# Side-chain swaps in a minibinder against a gp53-like domain

The target is a gp53-like domain-containing protein from Enterobacter asburiae.

Target sequence: TGGNIVAGQGLYESGGAVRVYSSNNPPPSTIIDAIGSGGGWQQDSSGLIMQMGVVNRVGPSTGVTFPRAFPNYCIGVLLTLNMYIGSLKDSDANIRVLSHDQNGFSYGAAGEPETTSFWVAFGK

Starting binder sequence: NKERRKFKKQAREHYKQMKKGDPNISEKAVYKLMKGSKKLQMIFSKAQKRKKKKGKDEDYELSEDDEKLLRENIYYLRKLLKKLRK

Here is the predicted structure of the unmutated complex.
Amino acid sequence: TGGNIVAGQGLYESGGAVRVYSSNNPPPSTIIDAIGSGGGWQQDSSGLIMQMGVVNRVGPSTGVTFPRAFPNYCIGVLLTLNMYIGSLKDSDANIRVLSHDQNGFSYGAAGEPETTSFWVAFGK
Amino acid sequence: NKERRKFKKQAREHYKQMKKGDPNISEKAVYKLMKGSKKLQMIFSKAQKRKKKKGKDEDYELSEDDEKLLRENIYYLRKLLKKLRK
């Protein structure tokens, strides 16, 4: 049972070096600020990092460096069609991740009208 | 319909990639994640179209409603991923 802890300046751990996340102190996020500028990230209290942005395809393999390298691993990347030139086709199935690691990913869209894709990456 | 089948096929391709990084993730979980990602994509696309229409490439800001929607969809995706990784 016990009482509540009230902290006027926030609740910290690790000798004051790390602020505890809560509904009043949400995890840090750059996602809102990153719209239109290449991508952003957010980390939650479990250490899960979500990153997202838009990429312009520049060839058969197009690379993206994450705004923040995952400290441990990238689980995967999700791609969805953002912009295209010409007629919309049965093309979304051919937009695919080619590789990924802690620092980024590469993707291709061979045979697609796609010119930009939206990406979301997850990891810790 | 045809559009739904295409999206489902796309989700399956992403599942194949993600399973290598998290063998406990299911195709259904990836499909739900893809749907959430598409909602986020639509918010980003809306902002890009408004920026392009004005002919400026700087300082476009989301409306308060769009920002709230973005935060809600990000929260949903994080909750979904946490629950499905257990």

All structures and outcomes here are computed from models of the interface, not measured.

## 1. p.Lys2Ile

The swap p.Lys2Ile gives what is predicted to be a far worse binder. Neither side chain at this helix 1 position holds a steady contact with the target. Elsewhere, binder Leu70 leaves target Ile32, while binder Gln41 and Ser45 gain hydrogen bonds. These mixed changes do not explain the drop, and the starting design is kept.

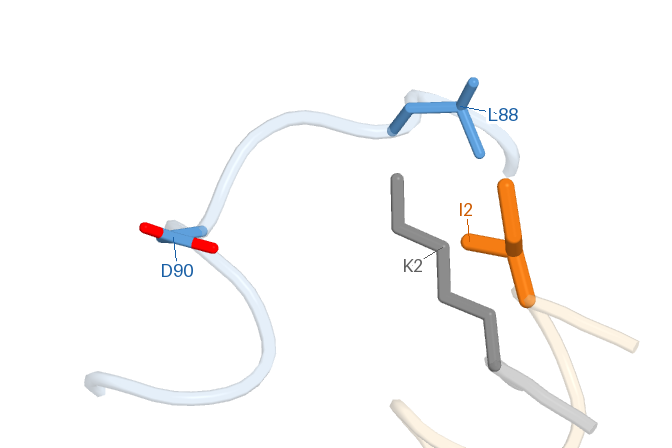
Binder p.Lys2Ile with target Leu88 and Asp90, showing the old side chain in gray, the new one in orange and target residues in blue. In every panel, a dashed line is a polar contact in that particular model; the text counts only contacts that most of the models share.

## 2. p.His14Thr

If p.His14Thr is made in helix 1, predicted binding goes up. Histidine lies against target Leu78 and Leu79 and hydrogen-bonds to the Leu79 backbone; threonine keeps only the Leu78 contact. Binder Lys2 and Glu3 gain hydrogen bonds to target Leu88 and Tyr84, respectively, so the smaller residue may let the helix settle more favorably. The swap is carried forward.

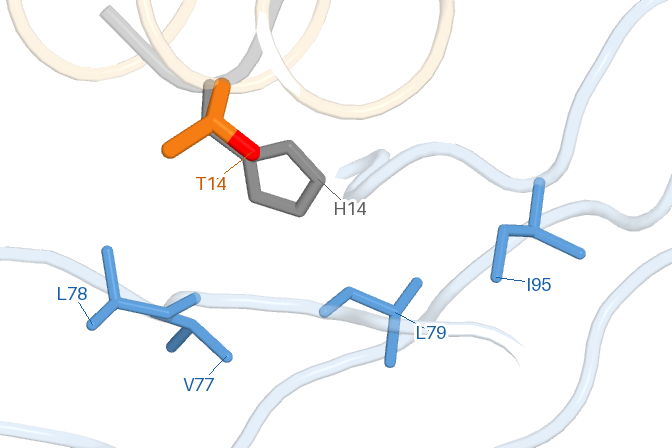
Binder p.His14Thr with target Val77, Leu78, Leu79 and Ile95.

## 3. p.Arg78Glu

On this prediction, p.Arg78Glu would make binding much weaker than in the best design so far. In helix 3, arginine forms a salt bridge with target Asp44, hydrogen-bonds to Gln42 and the Leu48 backbone, and rests on Met50. Glutamate still bonds to Gln42 but puts a negative charge beside Asp44, probably turning attraction into repulsion. Arginine stays.

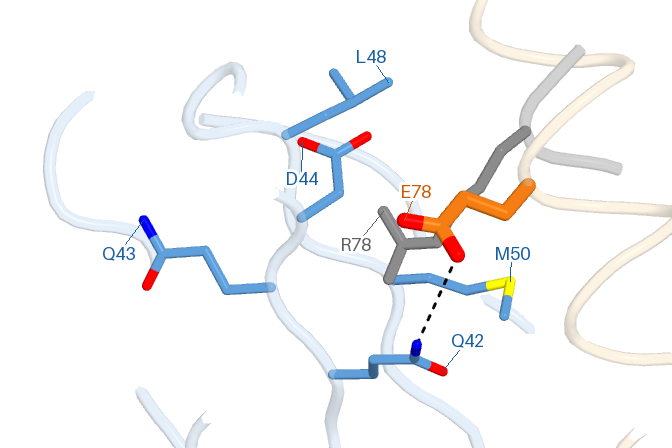
Binder p.Arg78Glu with target Gln42, Asp44, Leu48 and Met50.

## 4. p.Glu13Gln/p.Leu40Thr/p.Tyr60Ser/p.Arg85Tyr

Under these four swaps, the interface is expected to become much weaker. The binder shifts on the target. Thr40 in helix 2 loses leucine's contacts with target Met52 and Phe118, and loop residue Ser60 loses tyrosine's contact with target Ile35. Binder Gln13 still meets target Arg96, while Tyr85 in helix 3 trades a hydrogen bond to target Tyr73 for contact with Phe122. Lost hydrophobic packing is a plausible cause, though this step isolates no swap. None is kept.

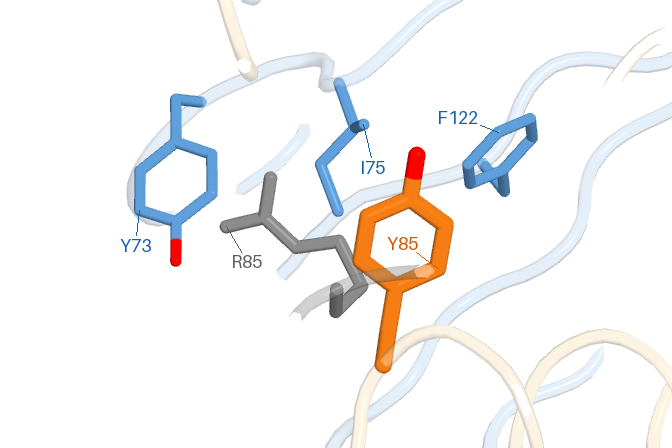
Binder p.Arg85Tyr with target Tyr73, Ile75 and Phe122.

## 5. p.Met34Lys

As a result of p.Met34Lys, computed affinity decreases sharply. Methionine in helix 2 covers target Leu78 and Thr80, whereas lysine instead hydrogen-bonds to the Leu79 backbone. That bond probably cannot repay the lost packing and the cost of bringing a charge onto a largely nonpolar surface. Methionine is retained.

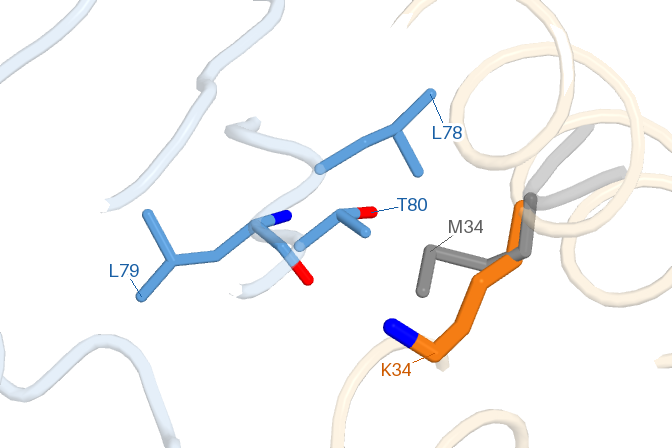
Binder p.Met34Lys with target Leu78, Leu79 and Thr80.

## 6. p.Glu13Gln

Introduced alone, p.Glu13Gln gives a predicted affinity that is roughly conserved. Glutamate in helix 1 leans on target Arg96, while glutamine has no lasting partner. Binder Lys2 and Glu3 also lose their bonds to target Leu88 and Tyr84, as in steps 3 to 5, so that loss alone is unlikely to explain those drops. New contacts from binder Lys6, Phe7 and Gln10 may compensate here. The swap is not adopted.

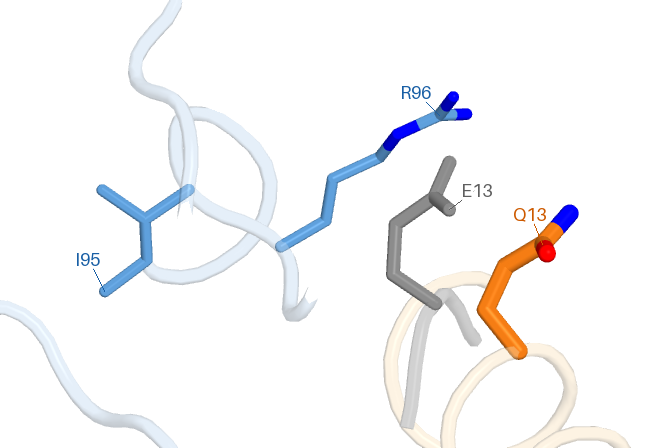
Binder p.Glu13Gln with target Ile95 and Arg96.

## 7. p.Gln10Arg

With p.Gln10Arg, the design is modelled as a far worse binder. Glutamine in helix 1 hydrogen-bonds to the backbone of target Leu81 and sits against Asn94 and Ile95. Arginine instead meets target Asp92 and Ala93, forming a salt bridge with the aspartate. The longer side chain may not fit where glutamine sits, and the new charge pair appears not to compensate. Glutamine stays.

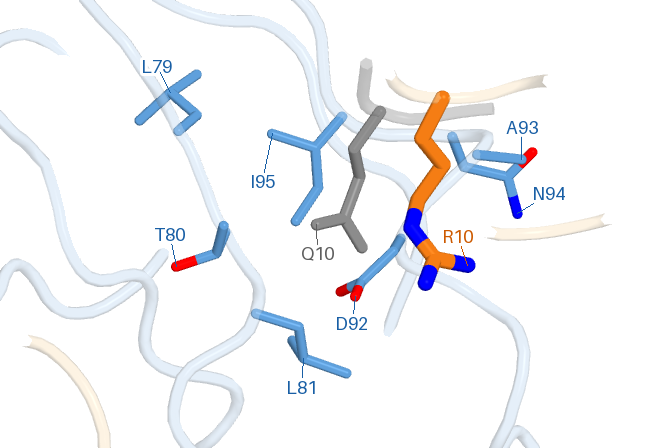
Binder p.Gln10Arg with target Leu81, Asp92, Ala93, Asn94 and Ile95.

## 8. p.Leu70Val

If p.Leu70Val is made in helix 3, predicted binding stays about level. Leucine only grazes target Ile31 and Ile32, and valine settles against Ile32. Either aliphatic side chain seems adequate beside this hydrophobic target helix. The best design so far keeps leucine.

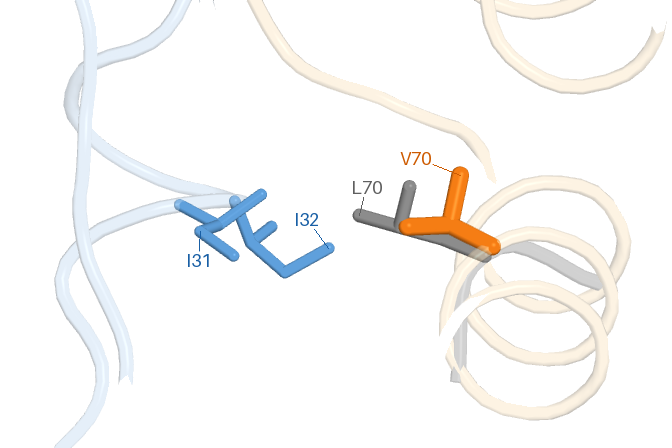
Binder p.Leu70Val with target Ile31 and Ile32.

## 9. p.Arg5Gln/p.Met18Glu/p.Leu40Ile/p.Arg78Phe

On this prediction, these swaps would make binding far weaker. The variant cannot be placed reliably, so only the old contacts are informative. Binder Arg5 and Arg78 form salt bridges with target Asp90 and Asp44, which neither replacement can make. Binder Met18 skims target Leu78, an unpromising neighbor for glutamate, and binder Leu40 lies on target Met52 and Phe118. The effects cannot be separated, and the set is dropped.

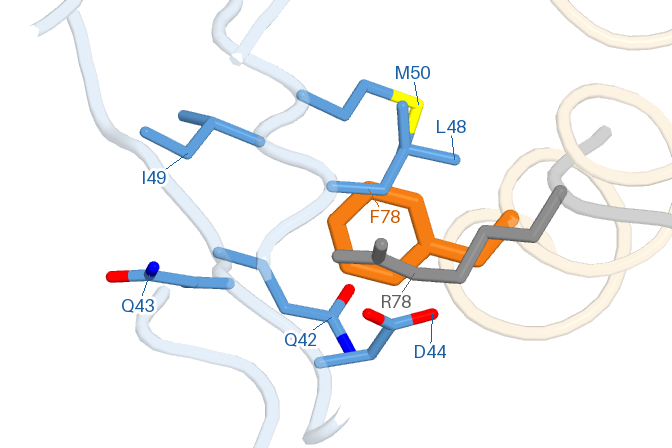
Binder p.Arg78Phe with target Gln42, Asp44, Leu48 and Met50.

## 10. p.Phe7Ser/p.Lys9Tyr/p.Glu13Met/p.Phe44Ile

Under this combination, the modelled interface becomes weaker. In helix 1, Ser7 loses target Thr80, Tyr9 loses target Asp90 and Asn94, and Met13 only brushes target Arg96. In helix 2, Ile44 keeps phenylalanine's contacts with target Ile35 and Phe118 but no longer reaches Met52. Thinner packing on both helices may contribute. The swaps are discarded.

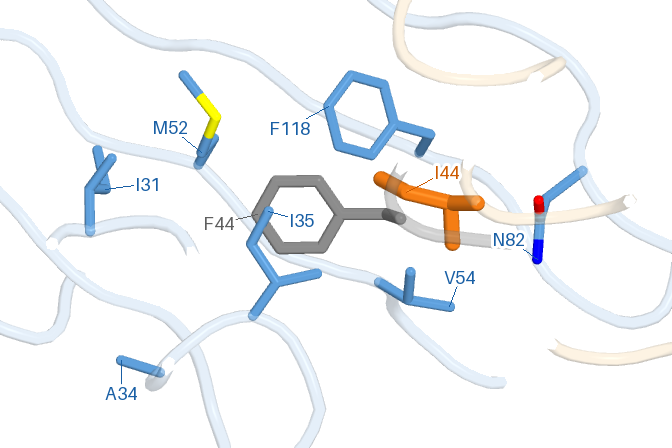
Binder p.Phe44Ile with target Ile35, Met52, Val54 and Phe118.

## 11. p.Glu3Tyr/p.Gln10Trp/p.Phe44Glu/p.Lys51Glu

As a result of these swaps, predicted affinity decreases steeply, and no dependable binding arrangement emerges. Beforehand, binder Glu3 bonds to target Tyr84, Gln10 bonds to target Leu81, and Lys51 lies just within reach of target Gly36. Binder Phe44 sits among target Ile35, Met52 and Phe118, where a carboxylate would probably be costly to bury. Tryptophan may also crowd position 10, but neither explanation is tested alone. Nothing is carried forward.

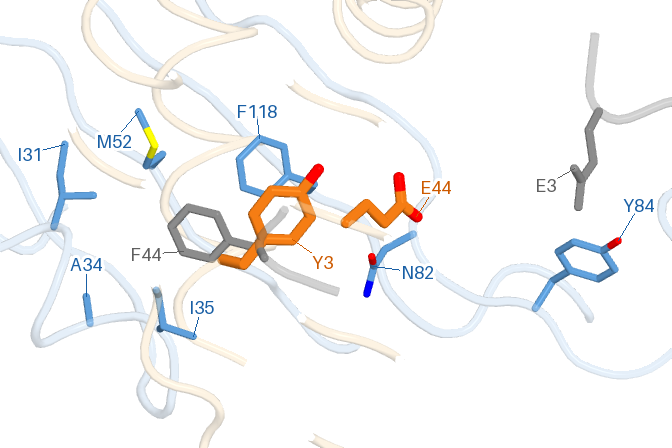
Binder p.Phe44Glu/p.Glu3Tyr, laid onto the earlier design's pose, with target Ile35, Met52, Tyr84 and Phe118.

## 12. p.Gln48Pro

The swap p.Gln48Pro is expected to give a much poorer binder. Glutamine makes only glancing contact with target Val54 and Asn82, and proline makes no steady contact, so little is lost directly. The likelier cost lies within binder helix 2, since proline lacks the backbone amide hydrogen that helical bonding needs. Glutamine is retained.

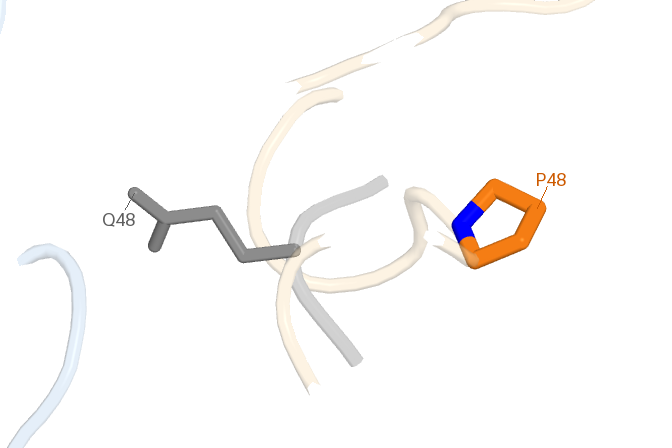
Binder p.Gln48Pro, with the old binder laid onto the new pose and no target residue near enough to draw.

## 13. p.Lys2Gln/p.Gln10Glu/p.Gln48Tyr/p.Tyr60Glu

If these swaps are made together, computed binding goes down a long way. Binder Gln2 loses target Leu88, and Glu10 keeps target Ile95 but loses Leu81 and Asn94. In the binder loop, Glu60 gives up target Ile35, which binder Tyr48 only grazes. Added negative charge near target Asp92 and less cover for Ile35 are both possible causes. The set is not kept.

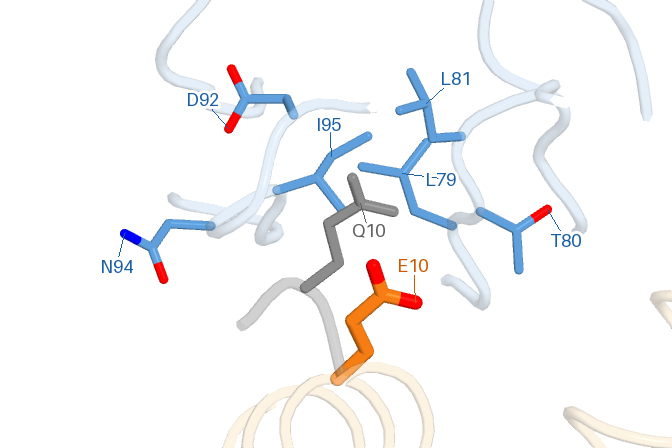
Binder p.Gln10Glu with target Leu81, Asp92, Asn94 and Ile95.

## 14. p.Lys9Glu/p.Gln41Leu/p.Phe44Tyr/p.Ser45Gly

On this prediction, the four swaps would make binding much weaker, with the binder's placement left uncertain. Leucine cannot reproduce the hydrogen bond from binder Gln41 to target Asn82, and Glu9 reverses a charge near target Asp90. Tyr44 adds a hydroxyl where phenylalanine meets nonpolar target residues, while Gly45 may loosen helix 2. Any of these could contribute, and all are set aside.

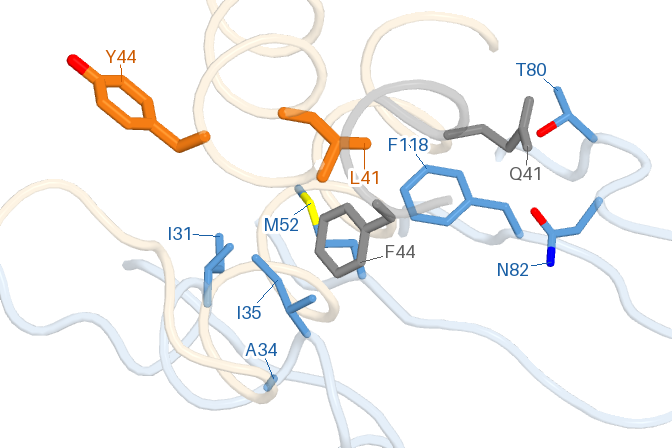
Binder p.Phe44Tyr/p.Gln41Leu, laid onto the earlier design's pose, with target Ile35, Met52, Asn82 and Phe118.

## 15. p.Gln10Asn

Under p.Gln10Asn, the predicted interface becomes neither clearly stronger nor weaker. Asparagine gives up the hydrogen bond to the target Leu81 backbone, forms one with Asn94 and remains against Ile95. Set beside the arginine of step 7, this suggests that a compact neutral amide suits the site, whichever partner it bonds to. The best design so far keeps glutamine.

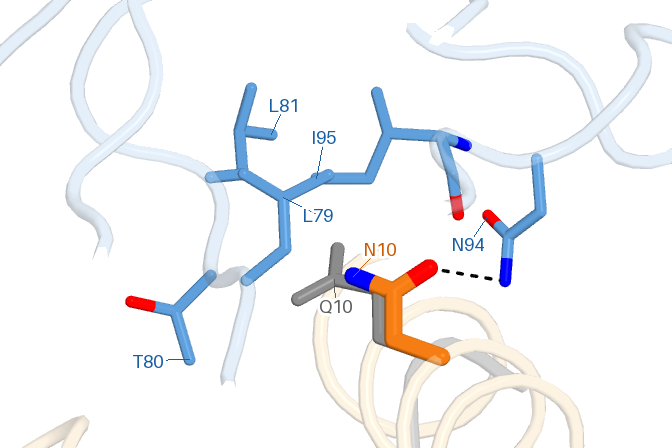
Binder p.Gln10Asn with target Leu81, Asn94 and Ile95.

## 16. p.Lys9Tyr/p.Glu13Gln/p.Leu33Asn/p.Glu67Leu

Under these swaps, the interface is expected to become far weaker, and the new contacts cannot be established. Beforehand, binder Lys9 bonds to the target Asp90 backbone, while binder Leu33 and Glu67 rest on target Leu78 and Ile32, respectively. Because p.Glu13Gln alone is about neutral, suspicion falls on the others; a polar Asn33, for example, would probably match target Leu78 poorly. None is adopted.

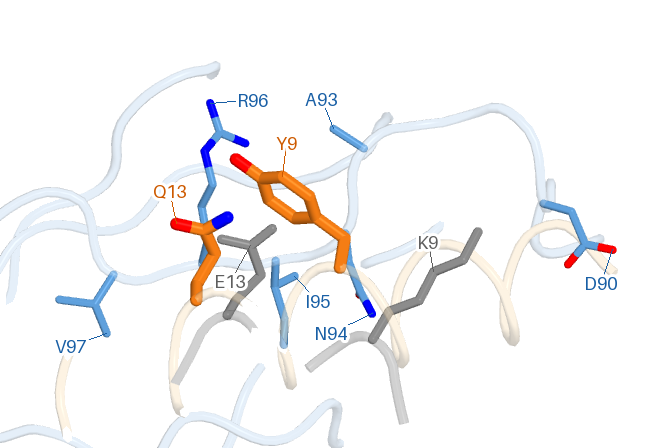
Binder p.Lys9Tyr/p.Glu13Gln, laid onto the earlier design's pose, with target Asp90, Asn94 and Arg96.

## 17. p.Leu40Ile/p.Asp59Pro/p.Leu62Tyr/p.Arg85Leu

As a result of these swaps, predicted affinity increases. Near the end of helix 3, Leu85 gives up arginine's hydrogen bond to target Tyr73 but keeps Ile75 and adds Phe122, a nonpolar pair suited to leucine. Binder Ile40 keeps target Phe118 and loses Met52. In the loop, Tyr62 keeps target Ile32 and loses Ile35, while Pro59, like the aspartate before it, has no steady partner. Binder Phe44 also gains target Val54. Better hydrophobic matching or a stiffer loop could be responsible, but no single swap can be credited. All four are carried forward.

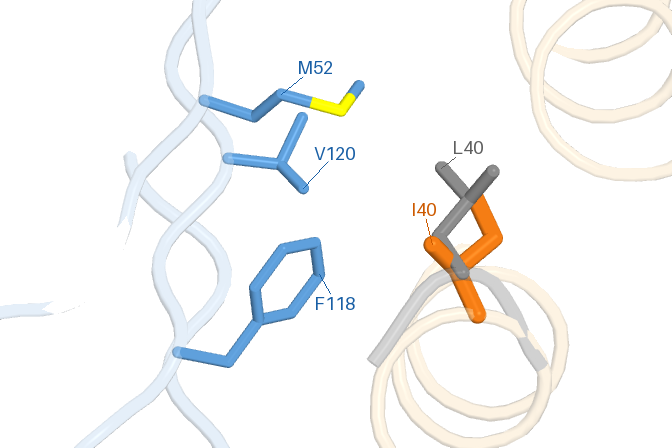
Binder p.Leu40Ile with target Met52, Phe118 and Val120.

## 18. p.Lys38Leu/p.Lys52Phe/p.Tyr62Val/p.Lys82Tyr

Introduced into the best design so far, these swaps give a computed affinity that is compromised. In helix 3, Lys82 forms a salt bridge with target Asp44, whereas tyrosine merely brushes Asp44 and Leu48. In helix 2, Leu38 and Phe52 lose the lysines' faint contacts with target Leu81 and Met83, and loop residue Val62 still meets target Ile32. The lost charge pair is a plausible cause, though it is not isolated. The set is dropped.

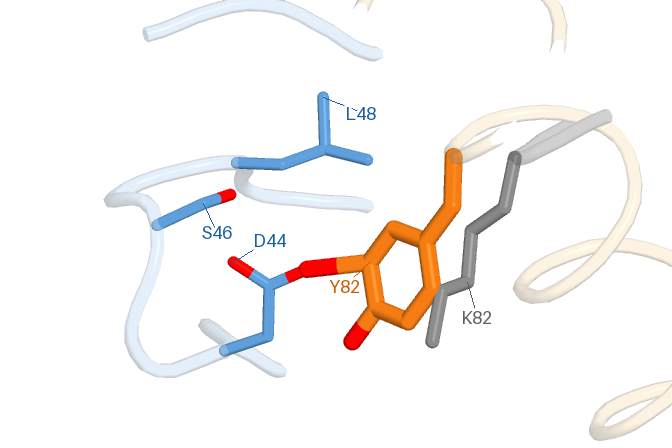
Binder p.Lys82Tyr with target Asp44, Ser46 and Leu48.

## Final design and what the target favors

The best design overall carries p.His14Thr/p.Leu40Ile/p.Asp59Pro/p.Leu62Tyr/p.Arg85Leu. It is predicted to bind better than the starting design, and its interface is modelled with confidence.

Final binder sequence: NKERRKFKKQARETYKQMKKGDPNISEKAVYKLMKGSKKIQMIFSKAQKRKKKKGKDEPYEYSEDDEKLLRENIYYLRKLLKKLLK

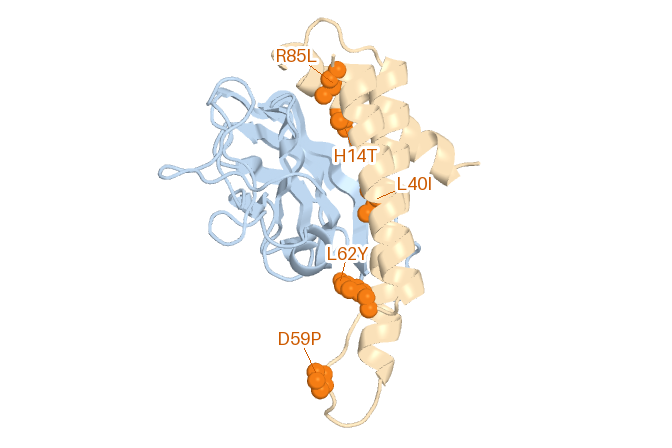
The final complex, with the target in pale blue, the binder in pale orange and side chains that differ from the start as orange spheres.

The predictions favor broad hydrophobic cover of the target's strands and adjacent helix. In binder helix 2, Leu33 and Met34 cover target Leu78, Ile40 meets target Phe118, and Phe44 meets target Ile35 and Val54. Binder Tyr62, Leu70 and Ile74 gather around target Ile32, with valine also tolerated at position 70. Binder Leu77, Leu81 and Leu85 line the surface formed by target Met50, Ile75, Val120 and Phe122, although the first two are never varied.

Around this core, the predictions favor threonine over histidine at binder position 14, a neutral amide at 10, and positive residues at 78 and, less certainly, 82, near target Asp44. Binder Gln41 keeps its hydrogen bond to target Asn82, but is never tested alone. The clearest things to avoid, on these predictions, are an acid at 78, lysine at 34, arginine at 10, proline at 48 and, for reasons the contacts leave open, isoleucine at 2. The combined swaps also argue, more tentatively, against polar replacements at 33, 40, 44 and 60.